# Reading a Binder Interface: Chorismate Mutase

The target is chorismate mutase from Lachnospiraceae.

Target sequence: MNELENLRCRIDAIDKELIAVFEKRMATVHDIAKYKIANNLPILNQGREEAIISKVSESIKNKEYTDSAIDFIKDIMKISKKYQEKLILEQK

Starting binder sequence: QSPERALERLKRLFEEIMSSLFAEAKSTTKELQLAELRLSSLQDDVEEAREAGEITEEQAAELEERINEAIEAVEEALEEAAEAEERRRRRRHR

A model of the two together, with the target as the first chain:
């Protein structure tokens, strides 16, 4: 296996870990949304999104990745909102 | 897309969200929760359009203010709906 093949194997393994954590995050988003729907609570997390972005910016160790990490977490939150919309629309 | 089209699309989306809330005599909890999420997603769209230079800073700020006011109104309506439902449950148990 050449060096490129080794690097590709490493990214494949990392992608498995990333997807597993993403599934855990989405499962939690699902449960939070179901709770809020059942209790007629506001769905929007005012201030929470800004807090998450700030924490990502503070926690990242390699500053070369800061802008990418912010984009990443923003996209994750957009995906979560679209999923929550789907849950509401499926509600009877 | 031209800047005028981006601004008009964002305004149209806002009006569509708000008109669905006020077209009925009373909005349901489901409709209010859906509007809240769609307004939040619209805020993301406004920010992206501003960053892309598709709308001006002034236009973005005006839309953001309107969207924030709408979110506050929706959340107040959700609180009122929750209180009204609680009063109905208490009457049924009388």
């Amino acid at each position: 296996m050449n060096e490129l093949e080794n690097l590709r194997c490493r990214i494949d393994a990392i992608d498995k870990e990333l997807i597993a954590v993403f599934e855990k995050r989405m499962a939690t988003v699902h449960d939070i949304a179901k709770y809020k729907i059942a209790n007629n609570l506001p769905i929007l997390n005012q201030g929470r999104e800004e807090a998450i972005i700030s924490k990502v910016s503070e926690s990242i160790k390699n500053k070369e990745y800061t802008d990418s990490a912010i984009d990443f977490i923003k996209d994750i939150m957009k995906i979560s909102k679209k999923y929550q919309e789907k849950l509401i629309l499926e509600q009877k | 897309q031209s800047p005028e089209r981006a601004l008009e699309r964002l305004k149209r989306l806002f009006e569509e969200i708000m008109s669905s809330l006020f077209a009925e005599a009373k909005s349901t909890t489901k409709e209010l929760q859906l509007a809240e999420l769609r307004l939040s997603s619209l805020q993301d769209d406004v920010e992206e359009a501003r960053e892309a230079g598709e709308i001006t800073e002034e236009q973005a700020a005006e839309l953001e203010e309107r969207i924030n006011e709408a979110i506050e109104a929706v959340e107040e309506a959700l609180e009122e709906a929750a209180e009204a439902e609680e009063r109905r449950r208490r009457r049924r148990h009388r």

The structures and the outcomes below are all computed, not measured, so treat every statement about binding as a model's prediction.

## Helix 2 and the target's last helix

Trial 1 makes two mutations in the starting binder, Leu34Glu on helix 2 and Ile71Leu on helix 3. Of the two, the incumbent and the double variant, the better binder is predicted to be the incumbent, by a large margin. The binder's Leu34 sits against the target's Glu85, Ile88 and Leu89, while Ile71 rests on Leu44. The variant yields no reliable complex, so its new contacts can't be read. A likely reason is that Glu34 brings a negative charge to two greasy residues and an acid. The incumbent stays.

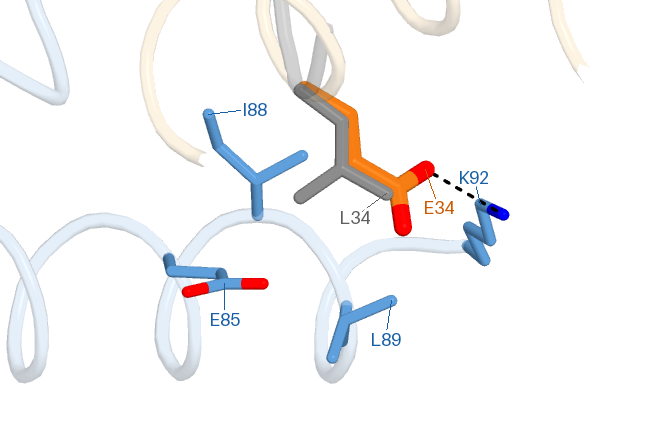
Leu34Glu, with the old side chain in gray, the new one in orange and the target's Glu85, Ile88, Leu89 and Lys92 in blue. In every panel, a dashed line is a polar contact in that particular model; the description keeps to bonds found in a majority of the models.

Trial 2 combines Lys30Tyr, Leu34Met and Leu78Ala. Set against the incumbent, the triple variant is predicted to be a weaker binder of the target. In the incumbent, Lys30 packs on the target's Ile88 and Leu89 and hydrogen-bonds to the backbone of Gln91; Leu78, on helix 3, covers Pro42. The model offers no trustworthy placement for the replacements. Alanine is smaller than leucine and probably covers Pro42 less well, but the three effects can't be separated. The incumbent stays.

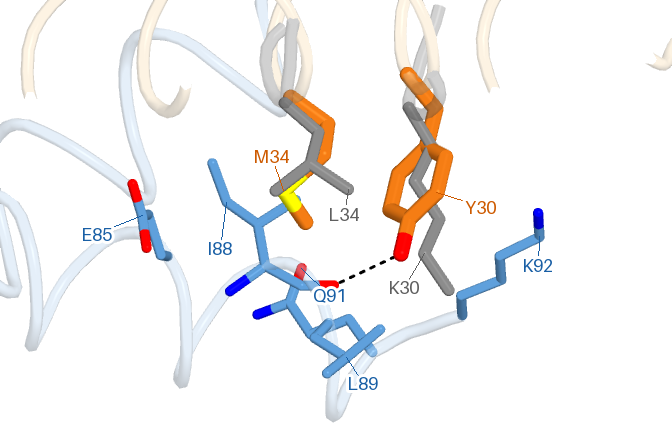
Lys30Tyr and Leu34Met near the target's Glu85, Ile88, Leu89, Gln91 and Lys92.

Trial 3 pairs Leu37Lys with Asp44Glu, both on helix 2. The consequence for complex formation with the target is a large predicted loss. Leu37 packs among the target's Ile43, Lys81, Gln84 and Glu85. Asp44 forms a salt bridge with Lys81 and packs on Lys78, though it also lies near the like-charged Glu49. With no dependable modelled complex, the contacts after mutation are unknown. Lys37 probably suffers from placing a positive charge near the target's Lys81. The incumbent stays.

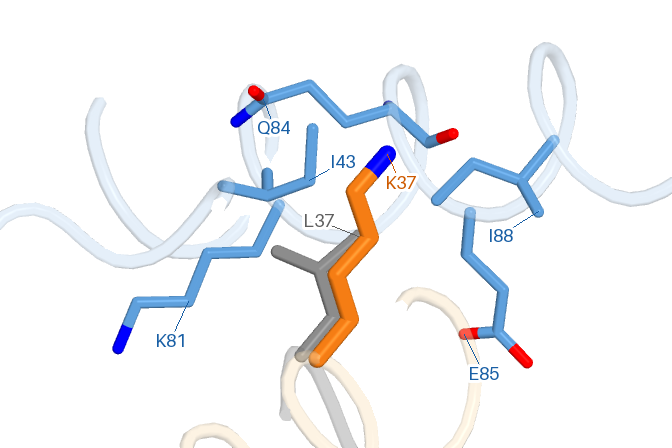
Leu37Lys, laid onto the earlier design's pose, with the target's Ile43, Lys81, Gln84, Glu85 and Ile88.

Trial 4 is a single mutation, Thr29Leu, near the start of helix 2. Judged against the target, the variant shows a predicted loss in affinity. Thr29 packs on the target's Asn40, a polar loop residue. The leucine's own contacts can't be read with confidence, but a bulkier, wholly greasy side chain is plausibly a poorer partner for an asparagine. The incumbent stays.

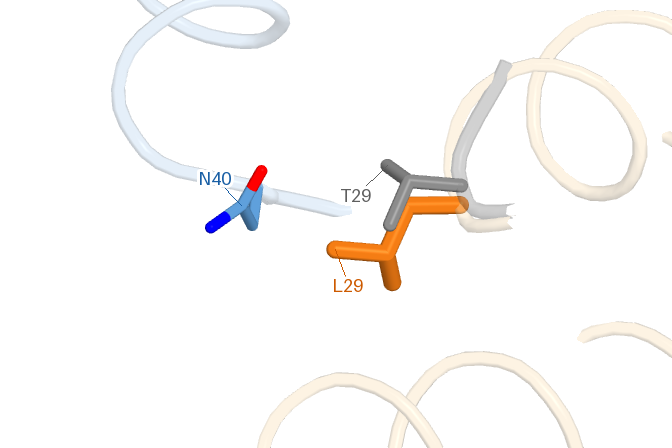
Thr29Leu beside the target's Asn40.

Trial 5 makes three mutations on helix 2: Gln33Glu, Leu34Gln and Glu47Phe. In this binder, the combination is predicted to reduce binding greatly. Gln33 hydrogen-bonds to the backbone of the target's Lys36 and Leu41 and packs on Ile43, while Glu47 forms a salt bridge with Lys74. The modelled complex is too uncertain to show what replaces these contacts. Phenylalanine can't form that salt bridge, and Gln34 puts a polar group where leucine met greasy residues; either could contribute. The incumbent stays.

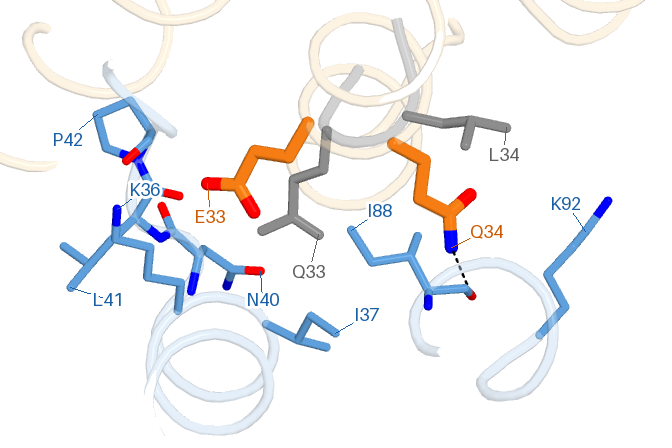
Gln33Glu and Leu34Gln near the target's Lys36, Ile37, Asn40, Leu41, Pro42, Ile88 and Lys92.

Trial 6 changes position 34 alone, with Leu34Phe. Of the incumbent and this variant, the better binder is predicted to be the incumbent. Phenylalanine is as greasy as leucine, so polarity can't be the explanation here. Its larger, aromatic side chain may simply fit poorly against Glu85, Ile88 and Leu89, though no clear complex is available to confirm it. The incumbent stays.

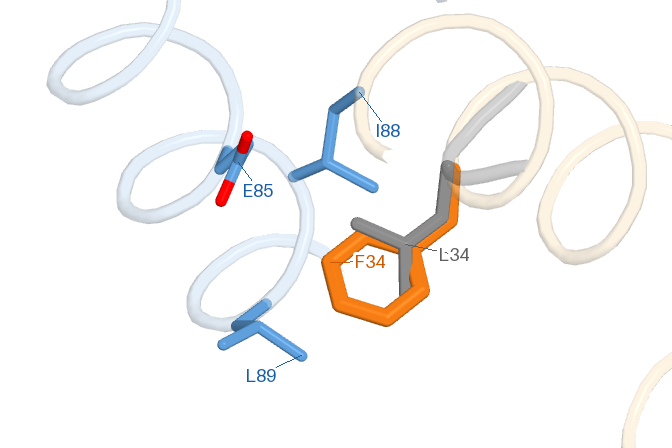
Leu34Phe with the target's Glu85, Ile88 and Leu89.

## Position 36 and the target's loop

Trial 7 combines Thr29Ile and Glu36Gln. Set against the incumbent, the variant is predicted to be an equivalent binder. Ile29 still packs on the target's Asn40. Glu36 had packed on Pro42 and Leu44 and hydrogen-bonded to the backbone of Ile43 and Leu44; Gln36 keeps only the Pro42 packing and the bond to Ile43. Leu37 gains packing on Leu44, which may offset part of the loss. The incumbent stays.

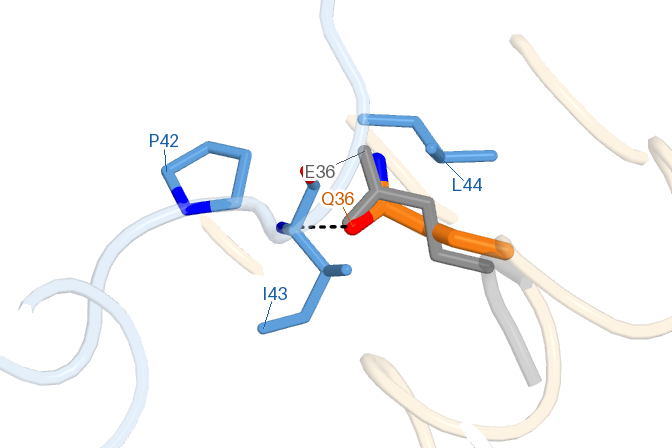
Glu36Gln with the target's Pro42, Ile43 and Leu44.

Trial 8 tests Glu36Met alone. The consequence for complex formation is, by prediction, no real difference. Methionine gives up both backbone hydrogen bonds and the Pro42 packing, keeping only a light touch on the target's Leu44. The visible contacts suggest a loss, so they don't explain the result. The incumbent stays.

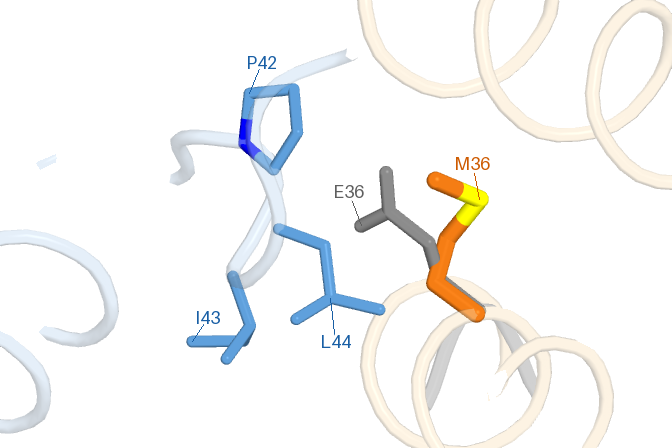
Glu36Met with the target's Pro42, Ile43 and Leu44.

## Helix 3 over the loop, and a salt bridge on helix 2

Trial 9 makes two mutations on helix 3, Glu75Asp and Leu78Phe. Judged against the target, the variant shows a predicted gain in affinity. Leu78 covers only Pro42, whereas Phe78 packs on Asn40, Leu41 and Pro42. Residue 75 goes from grazing the target's Leu44 to having no steady contact. The broader reach of the aromatic ring is the likelier source of the gain, but the pair isn't separated. This variant becomes the incumbent.

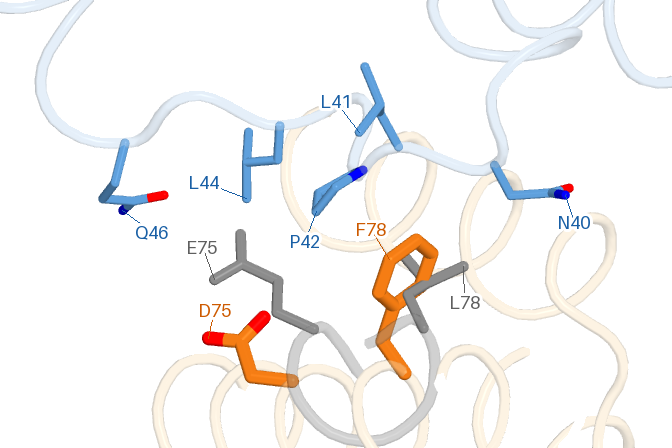
Glu75Asp and Leu78Phe with the target's Asn40, Leu41, Pro42, Leu44 and Gln46.

Trial 10 is Glu47Tyr on helix 2. In this binder, the mutation is predicted not to alter binding. Glu47 has a salt bridge with the target's Lys74; Tyr47 only grazes that lysine. This charge pair may therefore add little by itself. The incumbent stays.

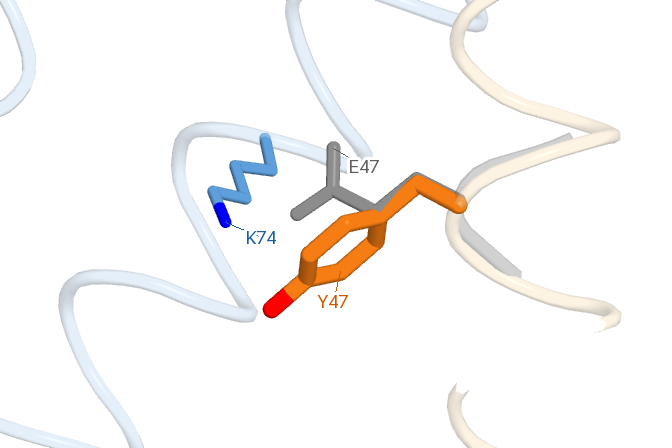
Glu47Tyr beside the target's Lys74.

Trial 11 combines Leu34Val with Phe78Tyr. Of the incumbent and the double variant, the better binder is predicted to be the incumbent, and by far. Valine is smaller than leucine and probably fills less of the space beside Ile88 and Leu89. Tyrosine adds a polar hydroxyl to the ring over the loop. Without a reliable complex, their shares can't be divided. The incumbent stays.

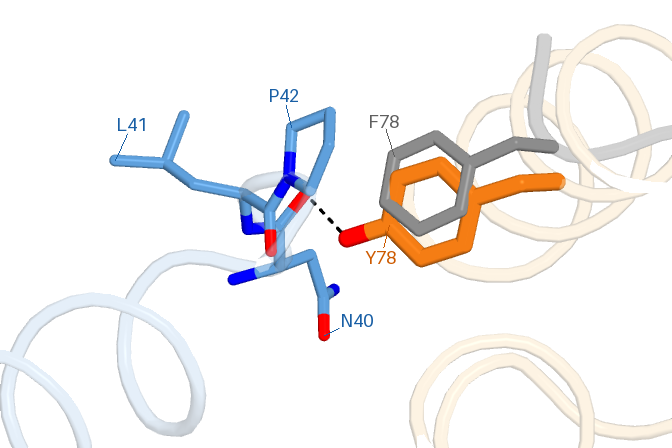
Phe78Tyr with the target's Asn40, Leu41 and Pro42.

## Position 33 and the ring at 78

Trial 12 shortens one side chain on helix 2, with Gln33Asn. Set against the incumbent, the variant is predicted to be a stronger binder. Gln33 hydrogen-bonds to the backbone of the target's Lys36 and Leu41; Asn33 bonds instead to the backbone of Ile43, and still packs on that residue. Elsewhere, the binder's Asp75 gains a hydrogen bond to Gln46 and its Glu85 gains one to Asn40, while Glu36 loses its Pro42 packing and its bond to the Ile43 backbone. The shorter amide may suit the loop better, but the mixed exchange doesn't settle it. This variant becomes the incumbent.

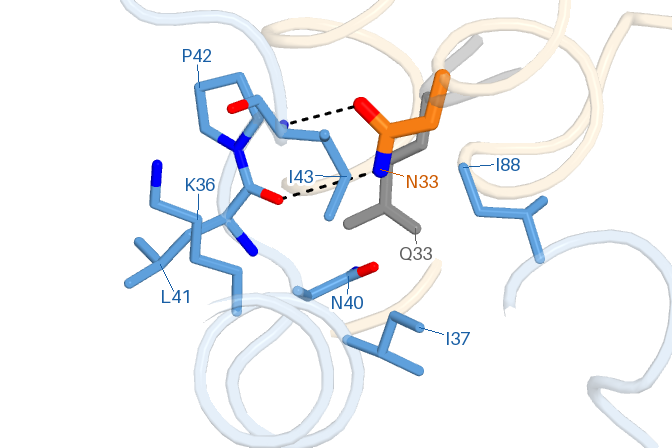
Gln33Asn with the target's Lys36, Ile37, Asn40, Leu41, Pro42, Ile43 and Ile88.

Trial 13 combines Asn33Tyr, Glu36Met and Asp75Glu. The consequence for complex formation is a large predicted loss. Tyr33 packs on the target's Lys36, Ile37, Ile43 and Ile88 and hydrogen-bonds to Gln84, but gives up the bond to the Ile43 backbone. Met36 moves from Leu44 to Ile43, and Glu75 loses its bond to Gln46. Tyrosine makes plenty of contacts, so the contact list doesn't account for so large a drop. The incumbent stays.

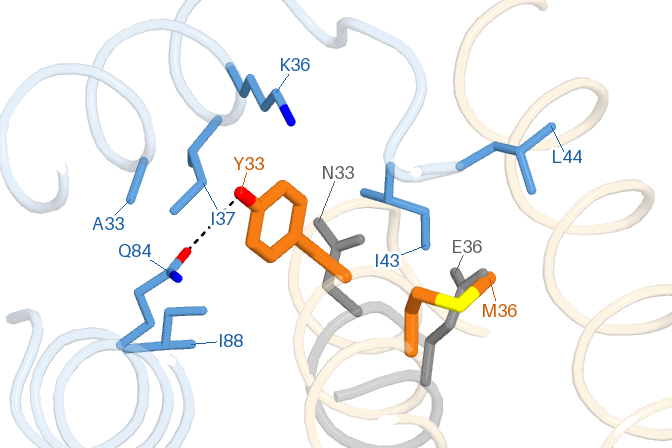
Asn33Tyr and Glu36Met with the target's Ala33, Lys36, Ile37, Ile43, Leu44, Gln84 and Ile88.

Trial 14 tests Phe78Tyr by itself. Judged against the target, the variant shows a predicted loss in affinity. Tyr78 keeps the packing on Asn40, Leu41 and Pro42 and even adds hydrogen bonds to the backbone of Asn40 and Leu41, but Thr29 no longer packs on Asn40. Perhaps the polar hydroxyl costs more here than its new bonds repay. The incumbent stays.

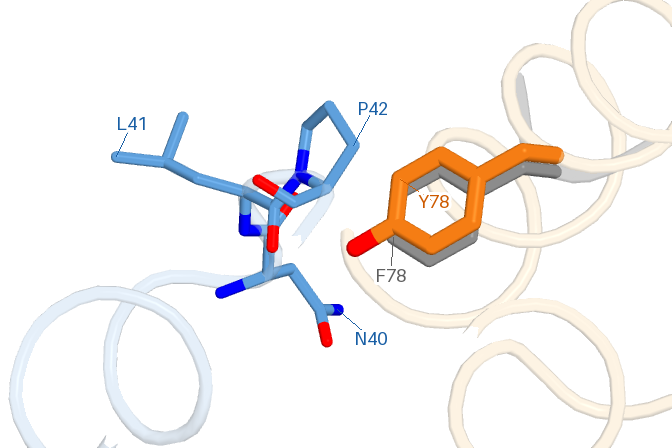
Phe78Tyr with the target's Asn40, Leu41 and Pro42.

## Helix 2 along the target's lysines

Trial 15 makes three mutations on helix 2: Ser41Asn, Gln43Leu and Asp44Met. In this binder, the set is predicted to boost binding. Ser41 only grazes the target's Lys81. Asn41 packs on Lys78 and Lys81 and hydrogen-bonds to Lys81 and to the backbone of Lys78. Met44 trades a salt bridge with Lys81, and an uneasy closeness to Glu49, for packing on Met77 and Lys78. Leu43 has no steady target contact. Asn41's new bonds may drive the gain, but no variant isolates them. This variant becomes the incumbent.

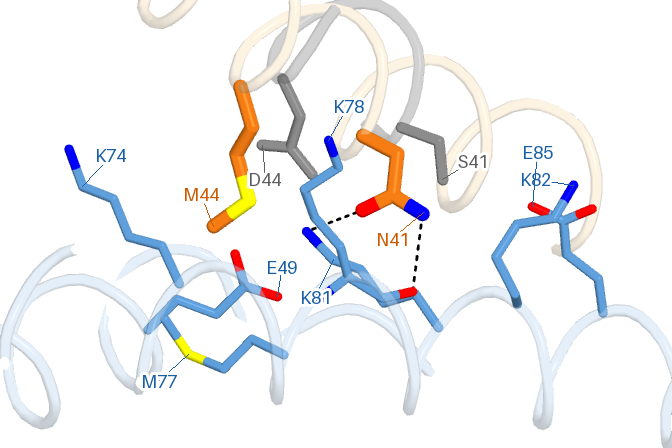
Ser41Asn and Asp44Met with the target's Glu49, Lys74, Met77, Lys78, Lys81, Lys82 and Glu85.

Trial 16 pairs Ser40Glu on helix 2 with Ala82Gly on helix 3. Of the incumbent and this variant, the better binder is predicted to be the incumbent, by a wide margin. Ser40 packs on the target's Leu44 and hydrogen-bonds to Lys81. Glu40 still touches both residues but loses that bond and lies near Glu49, where like charges should repel. Phe78 also loses its packing on Asn40 and Leu41, and the part played by glycine can't be separated. The incumbent stays.

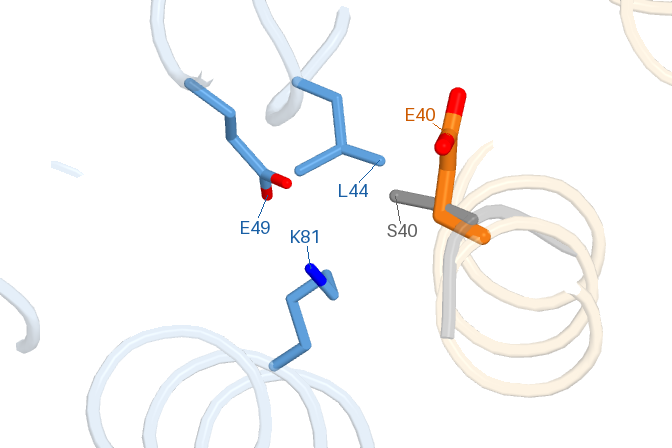
Ser40Glu with the target's Leu44, Glu49 and Lys81.

Trial 17 is Ser27Pro, in the loop before helix 2. Set against the incumbent, the variant is predicted to be an equivalent binder. Neither side chain has a steady contact with the target, which fits the lack of change. The incumbent stays.

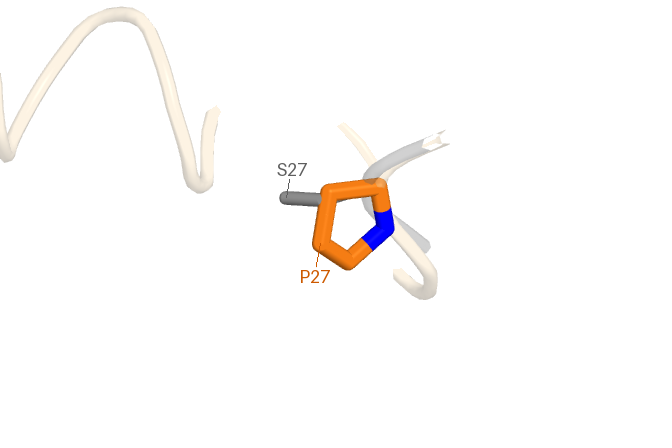
Ser27Pro, with no target residue close enough to be drawn.

Trial 18 combines Met44Gln, Glu48Tyr and Ile71Tyr. The consequence for complex formation is a predicted loss. Gln44 packs on the target's Lys74 and Lys78 instead of Met77 and Lys78, and Tyr71 gains packing on Leu44. Tyr48 has no steady contact, whereas Glu48 forms a salt bridge with Lys78. Losing that charge pair is a plausible cause, though the three mutations arrive together. The incumbent stays.

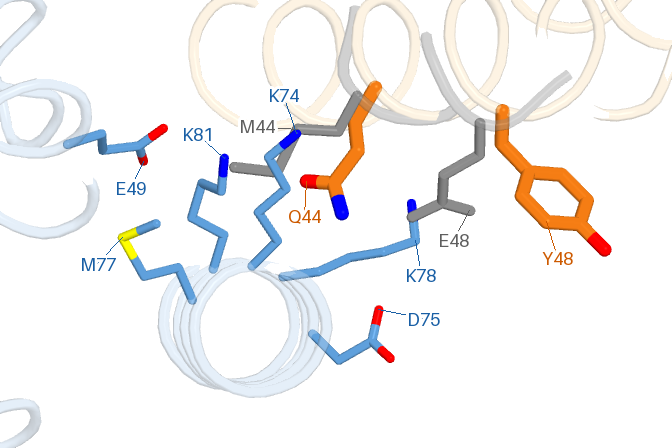
Met44Gln and Glu48Tyr with the target's Glu49, Lys74, Asp75, Met77, Lys78 and Lys81.

## Position 36 and Leu44

Trial 19 places Glu36Met in the current incumbent. Judged against the target, the variant shows a predicted gain in affinity. Glu36 and Met36 both pack on the target's Leu44, while Asn33 gains packing on Pro42 and Ser40 loses Leu44. The same mutation is neutral in trial 8, where Glu36 still has backbone hydrogen bonds to give up. Here those bonds are already gone, so a greasy side chain may simply suit Leu44 better than a charged one. This variant becomes the incumbent.

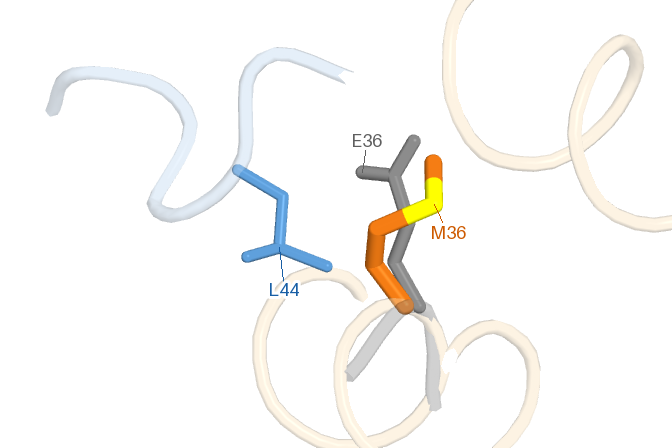
Glu36Met with the target's Leu44.

The trial 19 design is the overall best, and it is predicted to bind far more strongly than the starting binder. It carries Gln33Asn, Glu36Met, Ser41Asn, Gln43Leu, Asp44Met, Glu75Asp and Leu78Phe.

Final binder sequence: QSPERALERLKRLFEEIMSSLFAEAKSTTKELNLAMLRLSNLLMDVEEAREAGEITEEQAAELEERINEAIEAVDEAFEEAAEAEERRRRRRHR

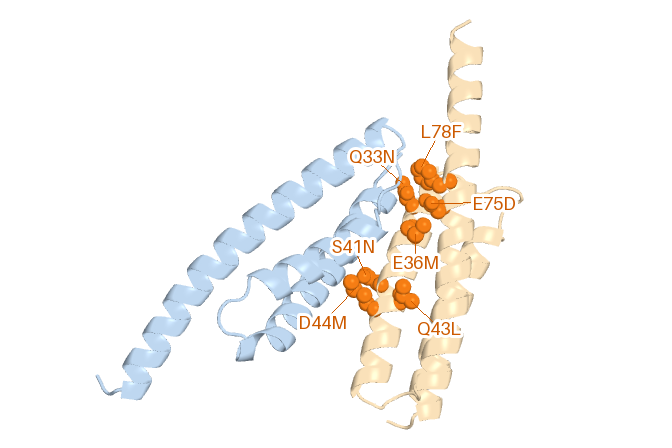
The whole final complex, with the target in pale blue, the binder in pale orange and the side chains that differ from the start as orange spheres.

## What this target wants from a binder

The predictions favor leucine at position 34, against Glu85 and Leu89. Every replacement tried there loses, although only phenylalanine is tested alone. Leucine also looks right at 37, among Ile43, Leu44, Lys81, Gln84 and Glu85; the evidence against lysine comes from a paired change.

Over the loop at Asn40 to Pro42, they favor a broad, greasy aromatic ring at 78. Phenylalanine arrives with a second mutation, but tyrosine loses when tested alone. At 33, a short amide that bonds to the loop's backbone does best. At 29, threonine beats leucine beside Asn40, while isoleucine is neutral in a pair. Methionine at 36 pays off only in the later background, so its value depends on its neighbors.

Along the lysines, asparagine at 41 and methionine at 44 look favorable as part of a set. Small, polar serine suits 40, where it bonds to Lys81. Glutamate at 48 can pair with Lys78, but the pairing of Glu47 with Lys74 seems dispensable.

What to avoid, on this evidence, is an acid near Glu85 or Glu49, a polar group at 34, and the assumption that more contacts mean better binding: Tyr33 and Tyr78 both gain contacts in variants that are predicted to bind less well.